# Tuning an antibody Fv against dynein light chain roadblock

The target is dynein light chain roadblock, from Bilateria: MTPVEETLKRIQSHKGVIGTMVVNAEGIPIRTTLDNSTTVQYAGLLHHLTMKAKSTVRDIDPQNDLTFLRIRSKKHEIMVAPDKEYLLIVIQNPCE

The starting Fv, with its heavy chain (HC) and light chain (LC) each numbered sequentially: VH: EVTLKESGPALVKPTQTLTLTCTFSGFSVSSYDFAAGWIRQPPGKALEWLANIYWNDKKSYNPSLKNRLTISKDTSKNQVVLTMTNMDPVDTATYYCARIDVFQFDVWGQGTMVTVSS VL: DIQMTQSPSSLSASVGDRVTITCLASEDIGKYVAWYQQKPGKAPKLLIYAAKILHSGVPSRFSGSGSGTDYTLTISSLQPEDFATYYCQQTDTNTLTFGGGTKVEIK

Computed backbone of the complex, before any changes:
């Protein structure tokens, strides 16, 4: 089991986690616990949004890098952690 | 090593209900990343997708067969179960179960031949 | 539903030939295509997913390409063990569809 797979297993066991996925640098899902339509939709949107967020952090401070992105909405909380060329994405019920 | 084995009747009469089981070895149907599906292949013809089931019990069905198909898990036996109602001779096929890895079927059972005739 | 139109339905080729099999999707499927190999009397085996990524253990003579609606599987130098029927499958949606298959025979 790879370090990424160990991390996904641990995260998926937490209460409230709806699903997890890993997306490569091209925005292609390489791991998912969700169905095709949901994974394709989330991977595309979140990859694009994260690239924008990375650019924003670097434009504000060129010596800084994005390490974590959290999006909380009425129904879900989405967390994105860049790791080298991959994005680790977790969808969960809102905290609290 | 993950293996899958289909089981069920080899012969079914028209109008009867077919029940097939897929037994997983080396992988738990209760796993957080569990996903599986059923595919059939009439003799000499193309593959036809039937249904998928996921760890969170989400399901998807071939729209042309949706009202005849039910897919479920039996976690106590580590099995996936497919039920198909109102069988007809055109449903004669080899039925496969397969594990889904991401979007595609990466491990397949050997298949089980089901013949529908009087 | 997304239809996958696979061509040719059959072909004959010699060992060493370059073989190309085509699938056309009825709408843009975003490179979410898998390719399977099936030998007579056996279950299919996964060859390629995400249009171009080789599944573990698949020989490098197999490659996939395409975008939008047009996708291809290429065998760069056909070997005797490559006699089989090949299927494409769109994996873009929750309603999965296979192409009609391409039977590859030796000349």
């Amino acid at each position: 089991m790879t370090p990424v797979e160990e991390t996904l297993k641990r995260i998926q066991s937490h209460k409230g986690v709806i699903g997890t996925m890993v997306v490569n640098a091209e925005g292609i899902p390489i791991r998912t616990t969700l169905d095709n339509s949901t994974t394709v939709q989330y991977a595309g949107l979140l990859h694009h949004l994260t690239m924008k967020a990375k650019s924003t952090v670097r434009d504000i401070d060129p010596q800084n890098d994005l390490t974590f992105l959290r999006i909380r909405s009425k129904k879900h909380e989405i967390m994105v952690a860049p790791d080298k060329e991959y994005l680790l994405i977790v969808i969960q019920n809102p905290c609290e | 090593e993950v293996t899958l084995k289909e089981s069920g009747p080899a012969l079914v009469k028209p109008t009867q209900t077919l029940t097939l089981t897929c037994t997983f070895s080396g992988f738990s149907v209760s796993s957080y990343d569990f996903a599986a599906g059923w595919i059939r292949q009439p003799p000499g013809k193309a593959l036809e997708w039937l249904a998928n089931i996921y760890w969170n019990d989400k399901k998807s069905y071939n729209p042309s067969l949706k009202n005849r198909l039910t897919i479920s898990k039996d976690t106590s036996k580590n099995q996936v179960v497919l039920t198909m109602t109102n069988m007809d001779p055109v449903d004669t096929a080899t039925y496969y179960c397969a594990r889904i890895d991401v979007f595609q079927f990466d491990v397949w059972g050997q298949g089980t031949m089901v013949t529908v005739s009087s | 539903d997304i239809q996958m139109t696979q061509s040719p339905s059959s072909l004959s080729a010699s060992v060493g030939d370059r073989v190309t099999i085509t699938c056309l999707a009825s709408e843009d499927i975003g490179k979410y295509v898998a390719w399977y190999q099936q030998k007579p009397g056996k279950a299919p085996k996964l060859l390629i997913y995400a249009a171009k990524i080789l599944h573990s253990g698949v020989p490098s003579r197999f490659s996939g390409s395409g975008s939008g609606t047009d996708y291809t599987l290429t065998i760069s130098s056909l070997q005797p063990e490559d006699f089989a029927t090949y299927y494409c499958q769109q994996t873009d949606t929750n309603t999965l569809t296979f192409g009609g298959g391409t039977k590859v025979e030796i000349k």

Every structure and effect described here comes from computational prediction rather than measurement.

## Design 1: LC T91M

If the binder carried LC T91M, would its predicted binding get stronger?

Prediction: No, it would weaken sharply instead. LC T91, in CDR-L3, hydrogen-bonds through its backbone to target N36. With methionine, the complex cannot be modelled reliably. The longer side chain may push that backbone out of place, though no new contacts are available to confirm it. Threonine stays.

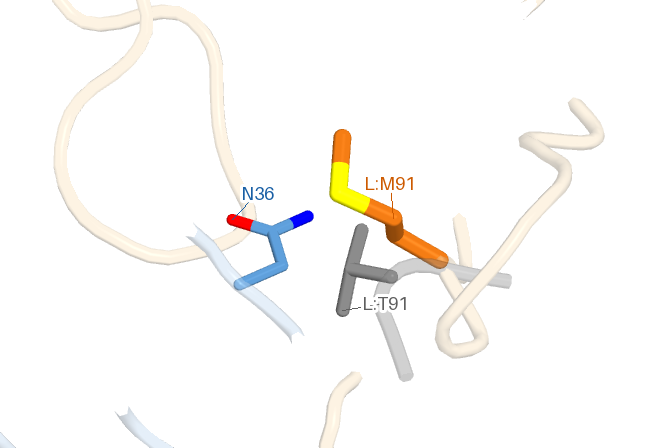
LC T91M beside target N36, with the old side chain in gray, the new one in orange and the target in blue. The close-ups each come from a single predicted structure, whose polar contacts are dashed; the description keeps to bonds found in a majority of the models.

## Design 2: LC N94K

Is LC N94K expected to raise affinity?

Prediction: No, it greatly reduces affinity. LC N94, also in CDR-L3, rests against target D35 and S37 and hydrogen-bonds across the D35, N36 and S37 stretch. The lysine variant yields no dependable arrangement. A positive charge might seem suited to an aspartate, but lysine is probably too long to reproduce asparagine's close bonds.

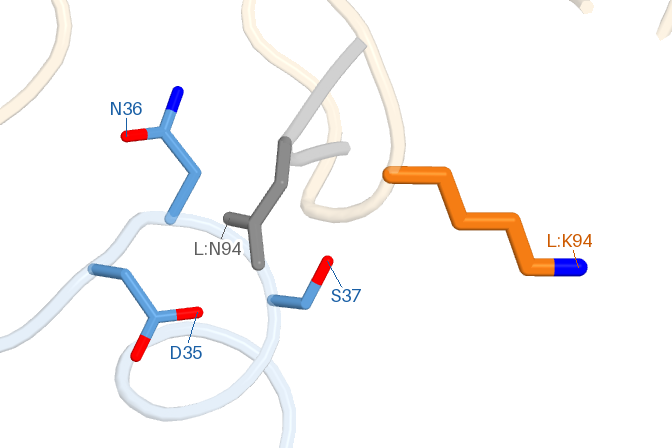
LC N94K laid onto the earlier design's pose, with target D35, N36 and S37.

## Design 3: LC D92Y

Does LC D92Y cost us anything in modelled binding?

Prediction: No, it gains binding. The CDR-L3 aspartate only grazes target N36, S37 and V40, whereas tyrosine settles against V40. An aromatic ring likely covers this nonpolar helix residue better than a short, charged side chain can. LC D92Y joins the parent sequence, the running best against which each design is compared.

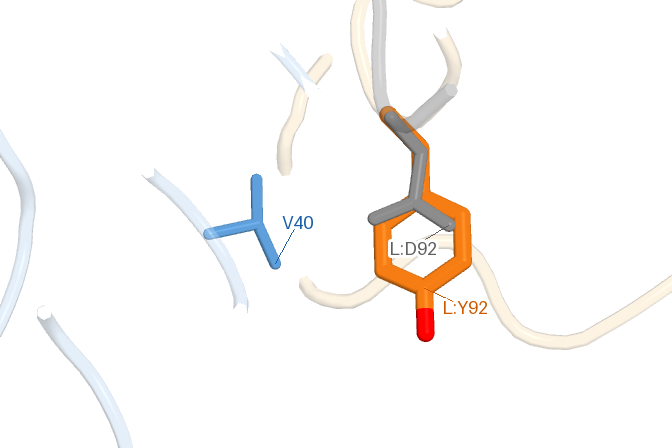
LC D92Y beside target V40.

## Design 4: LC Y32M

With LC Y32M, would the binder be expected to hold the target more tightly?

Prediction: No, binding would stay about the same. The CDR-L1 tyrosine lies against target P29 and V40, while methionine meets I28 and P29. HC V102 also loses contact with target T32. One nonpolar contact seems to stand in for another, and the parent sequence keeps tyrosine.

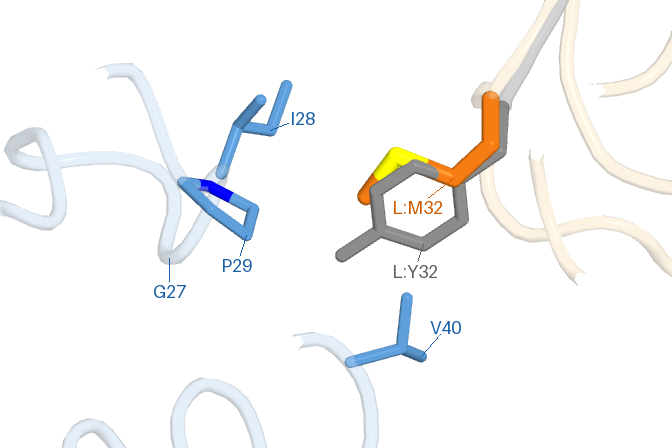
LC Y32M with target G27, I28, P29 and V40.

## Design 5: HC Y32V

Is HC Y32V a predicted gain-of-affinity change?

Prediction: No, affinity is essentially unchanged. In CDR-H1, tyrosine touches target Q12. Valine touches both K9 and Q12, and neighbouring HC D33 gains a salt bridge to target K9. The ring appears dispensable, yet the added contacts bring no clear benefit, so the change is left behind.

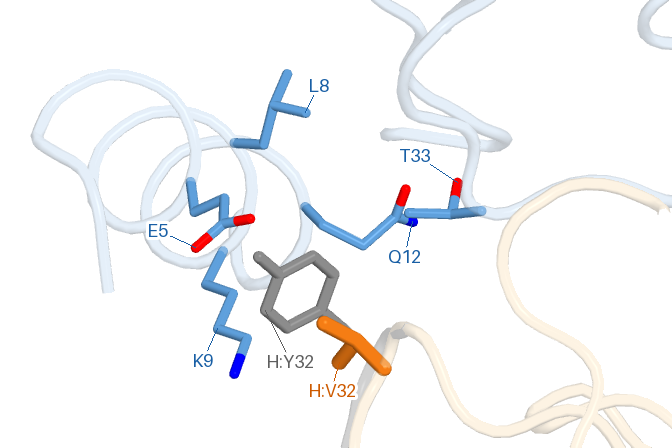
HC Y32V with target E5, L8, K9, Q12 and T33.

## Design 6: LC Y32W

Does LC Y32W carry a cost in predicted binding?

Prediction: Yes, much of the binding is lost. Tyrosine sits against target P29 and V40, but with tryptophan the binder has no trustworthy placement. Since methionine is tolerated here, the likely problem is the bulk of the rigid double ring.

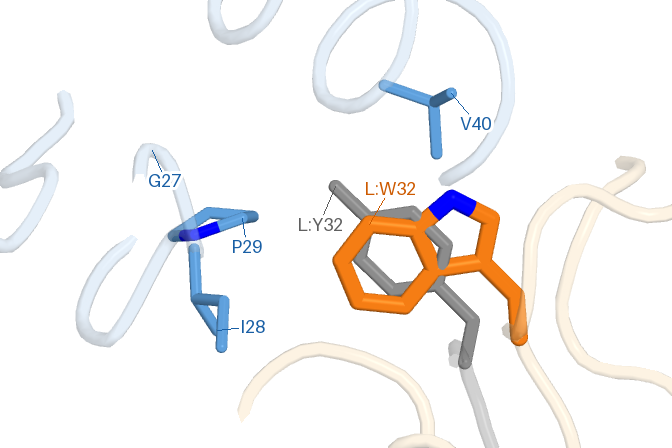
LC Y32W with target G27, I28, P29 and V40.

## Design 7: HC V102F

If the binder carried HC V102F, would modelled binding strengthen?

Prediction: No, it would weaken instead. This CDR-H3 valine contacts target P29 and the strand residues I30, R31 and T32. Phenylalanine keeps the strand but loses P29. HC F103 gains contact with target T32, while the salt bridge from LC K52 to target E26 disappears. The larger ring may shift how the binder sits, and valine stays.

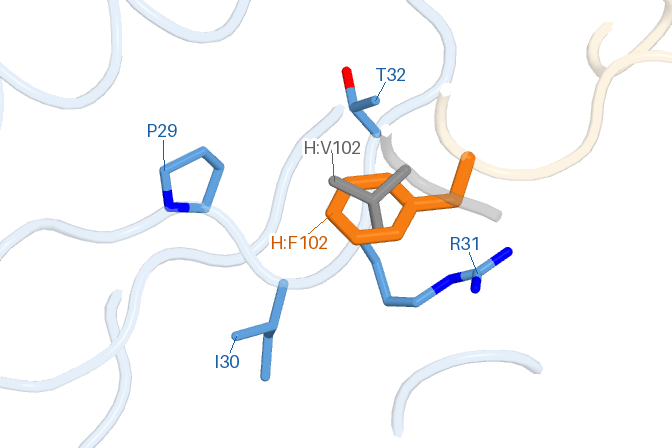
HC V102F with target P29, I30, R31 and T32.

## Design 8: HC S60H

Does HC S60H raise the computed affinity?

Prediction: Yes, affinity improves. The CDR-H2 serine makes no lasting contact, whereas histidine leans on target loop residue D35 and hydrogen-bonds to it. That extra polar reach apparently outweighs the loss of HC K58's packing against D35 and of HC D101's salt bridge to target R31. The parent sequence now carries LC D92Y and HC S60H.

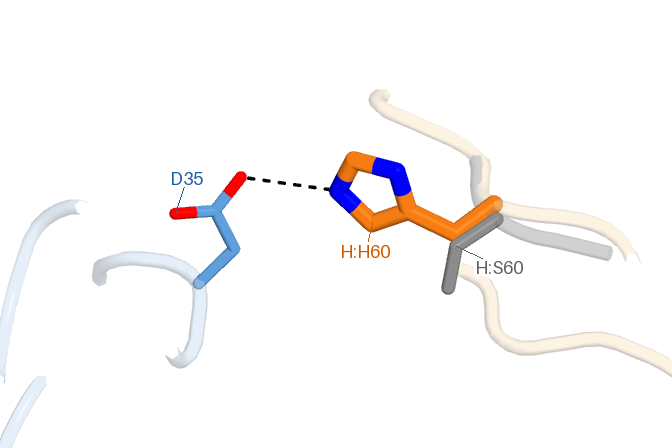
HC S60H beside target D35.

## Design 9: LC Y32L

Does LC Y32L cost us any predicted binding?

Prediction: No cost; binding holds. Leucine gives up tyrosine's packing against target P29 and V40 and only brushes I28 and V40. The salt bridge between HC D101 and target R31 returns, which may compensate. With no gain, the parent sequence stands.

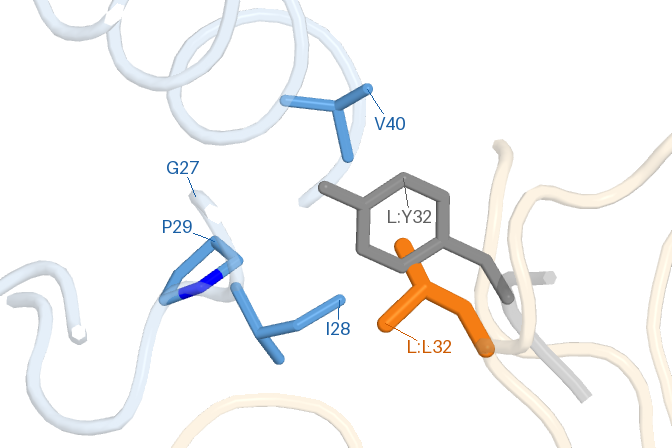
LC Y32L with target G27, I28, P29 and V40.

## Design 10: LC N94D

Is LC N94D expected to be a gain-of-affinity change?

Prediction: No, affinity stays about level. Aspartate has nearly asparagine's shape, and it keeps the packing against target D35 and S37 and the bonds to the backbone of N36 and S37. It loses the hydrogen bond to D35 and puts a like charge nearby, while HC Y54 gains contact with target L34. The preserved fit seems to make the repulsion tolerable. Asparagine stays.

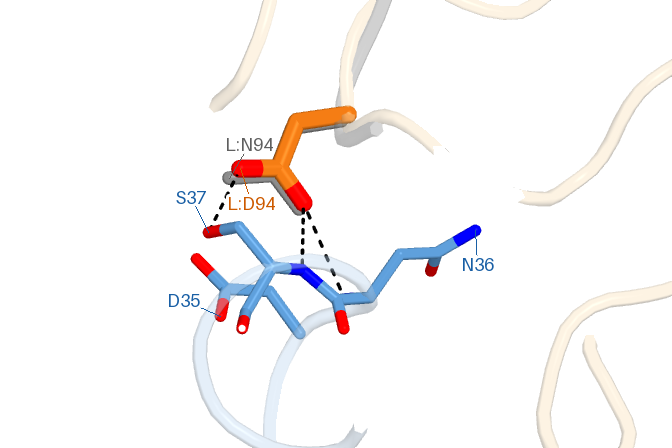
LC N94D with target D35, N36 and S37.

## Design 11: LC N94H

Is there a price in modelled binding for LC N94H?

Prediction: Yes, a large one. Histidine still hydrogen-bonds to target S37, but asparagine's packing and its bonds to target D35 and the target backbone are gone. Alongside lysine and aspartate, this suggests that the site needs a short polar group, with shape mattering more than charge.

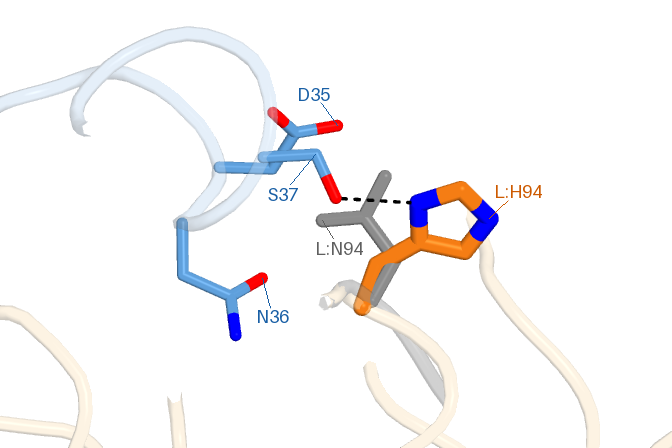
LC N94H with target D35, N36 and S37.

## Design 12: HC Y32F and HC H60Y

If the binder carried HC Y32F and HC H60Y, would predicted binding get stronger?

Prediction: No, it would weaken. In this parent sequence, HC Y32 touches target L8, K9, Q12 and T33, and phenylalanine retains only Q12. HC Y60 contacts and hydrogen-bonds to target D35 as histidine does, but HC W55 loses its packing against target Q12 and T33. Either change could be responsible, and neither is kept.

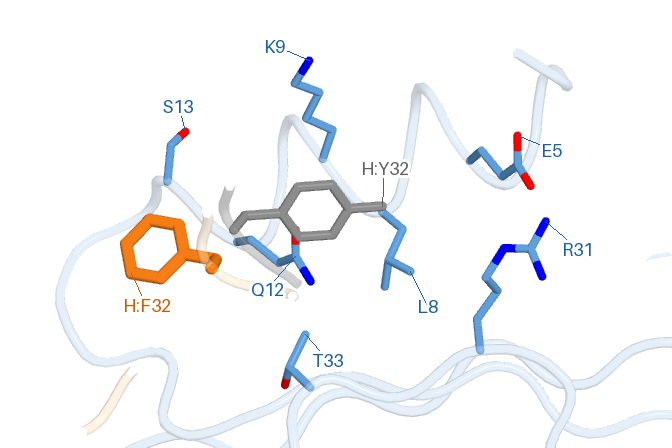
HC Y32F with target E5, L8, K9, Q12, S13, R31 and T33.

## Design 13: HC V102F

With HC H60 in the parent sequence, does HC V102F improve computed affinity?

Prediction: No, it reduces affinity. Phenylalanine adds target P29 to valine's contacts with I30 and T32. However, HC F103 loses P29, and LC T93 loses its backbone hydrogen bond to target N36. As in design 7, the ring seems to fit at the expense of contacts elsewhere.

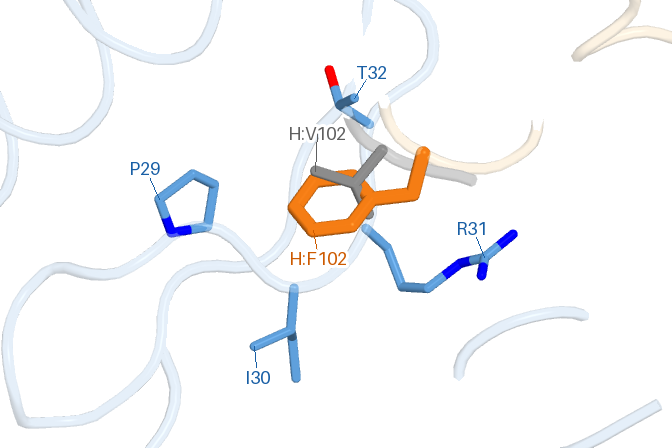
HC V102F with target P29, I30, R31 and T32.

## Design 14: HC Y32F and LC N94D

Do HC Y32F and LC N94D together cost us any predicted binding?

Prediction: No cost; binding holds. HC F32 again keeps only target Q12, and LC D94 retains the bonds to the target backbone while sitting near the like-charged D35. HC Y54 gains target L34, and HC W55 trades target Q12 for I18. Because HC Y32F is tolerated here, the loss in design 12 probably involves HC H60Y, alone or in combination. The parent sequence is unchanged.

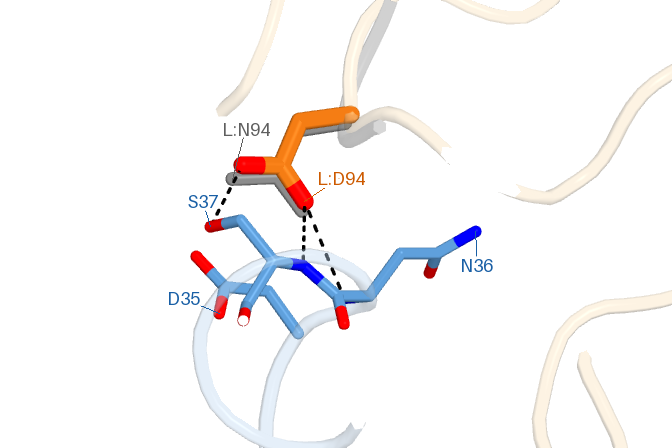
LC N94D with target D35, N36 and S37.

## Design 15: HC V102T

Would modelled binding get stronger with HC V102T?

Prediction: No, it would stay about the same. Threonine resembles valine in shape, keeps the contacts with target I30 and T32, and adds a hydrogen bond to the backbone of I30. That bond may only repay the cost of taking a hydroxyl out of water. Valine stays.

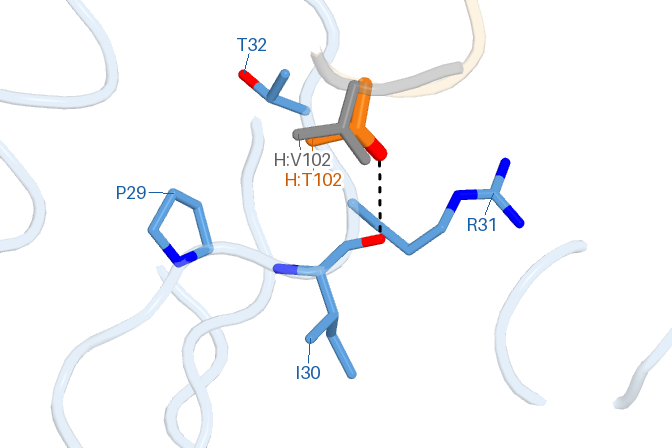
HC V102T with target P29, I30, R31 and T32.

## Design 16: HC V102L and LC L96F

Are HC V102L and LC L96F together expected to raise affinity?

Prediction: No, they reduce it severely. HC L102 adds target R31 to valine's I30 and T32, and LC F96 in CDR-L3 presses against target N36, which leucine hardly reaches. Meanwhile, HC Y32 loses its packing against target L8, as does HC W55 against Q12. Added bulk may prop the interface apart, but the changes cannot be judged separately.

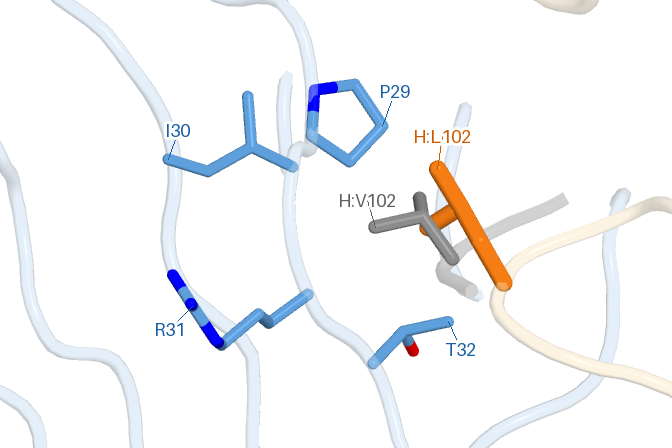
HC V102L with target P29, I30, R31 and T32.

## Design 17: HC Y54L and HC F103I

Do HC Y54L and HC F103I cost us anything in computed binding?

Prediction: No, they gain binding. In CDR-H2, leucine gives up tyrosine's hydrogen bond to target N36 but touches L34 as well as D35. In CDR-H3, isoleucine drops phenylalanine's contacts with target P29 and V40, keeps N36 and T39, and bonds to N36 through its backbone. LC T93 loses its own backbone bond to that residue. Smaller nonpolar side chains may let the loops settle closer, though neither change is tested alone. Both enter the parent sequence.

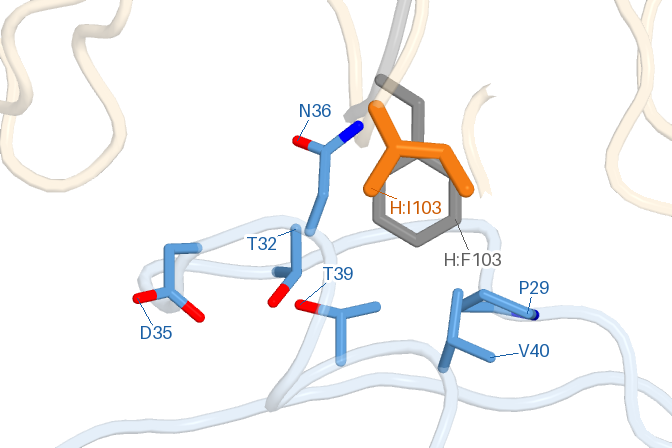
HC F103I with target P29, T32, D35, N36, T39 and V40.

## Design 18: LC Y32F and LC T93N

If the binder carried LC Y32F and LC T93N, would predicted binding strengthen?

Prediction: No, it would stay about the same. LC F32 meets target P29 and V40 just as tyrosine does, suggesting that the hydroxyl adds little. At LC 93, threonine and asparagine both merely skim target N36 and S37. Neither change is kept.

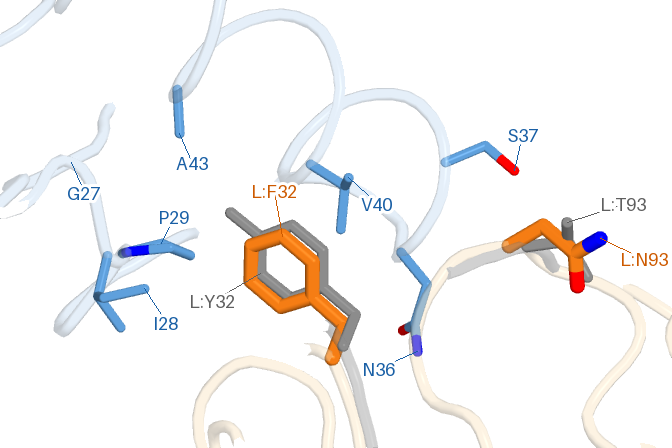
LC Y32F and LC T93N with target G27, I28, P29, N36, S37, V40 and A43.

## What this target wants from a binder

The best design combines LC D92Y, HC S60H, HC Y54L and HC F103I, and is predicted to bind far better than the start: VH: EVTLKESGPALVKPTQTLTLTCTFSGFSVSSYDFAAGWIRQPPGKALEWLANILWNDKKHYNPSLKNRLTISKDTSKNQVVLTMTNMDPVDTATYYCARIDVIQFDVWGQGTMVTVSS VL: DIQMTQSPSSLSASVGDRVTITCLASEDIGKYVAWYQQKPGKAPKLLIYAAKILHSGVPSRFSGSGSGTDYTLTISSLQPEDFATYYCQQTYTNTLTFGGGTKVEIK

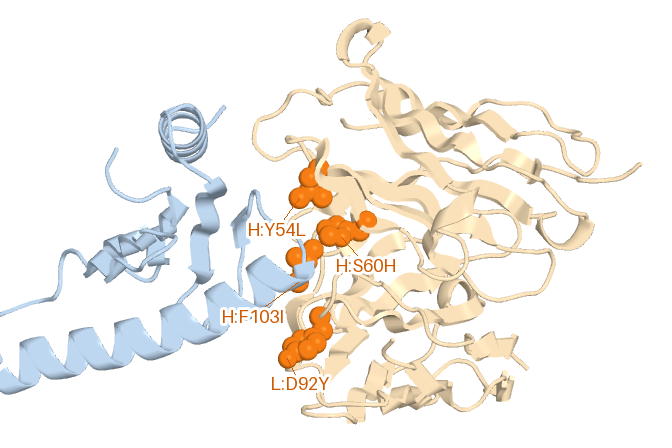
The whole final complex, with the target in pale blue, the binder in pale orange and side chains that differ from the start as orange spheres.

The predictions favor a close polar fit around target D35, N36 and S37. HC H60 hydrogen-bonds to D35, HC K58 forms a salt bridge with it, and the backbones of LC T91 and HC I103 hold N36. LC 94 needs a short polar side chain, either asparagine or aspartate.

Around that core, they favor nonpolar contacts of suitable size: tyrosine at LC 92 over target V40, leucine at HC 54 paired with isoleucine at HC 103, and a compact valine, or the similarly shaped threonine, at HC 102 against the target strand. HC Y32 and HC W55 cover target Q12 and T33, though HC 32 also accepts valine. LC 32, near target P29 and V40, tolerates several hydrophobic side chains up to tyrosine's size.

The main thing to avoid is extra length or bulk where the fit appears close already. Methionine at LC 91, lysine or histidine at LC 94, tryptophan at LC 32 and phenylalanine at HC 102 all lower predicted binding, as do HC V102L with LC L96F and HC H60Y with HC Y32F.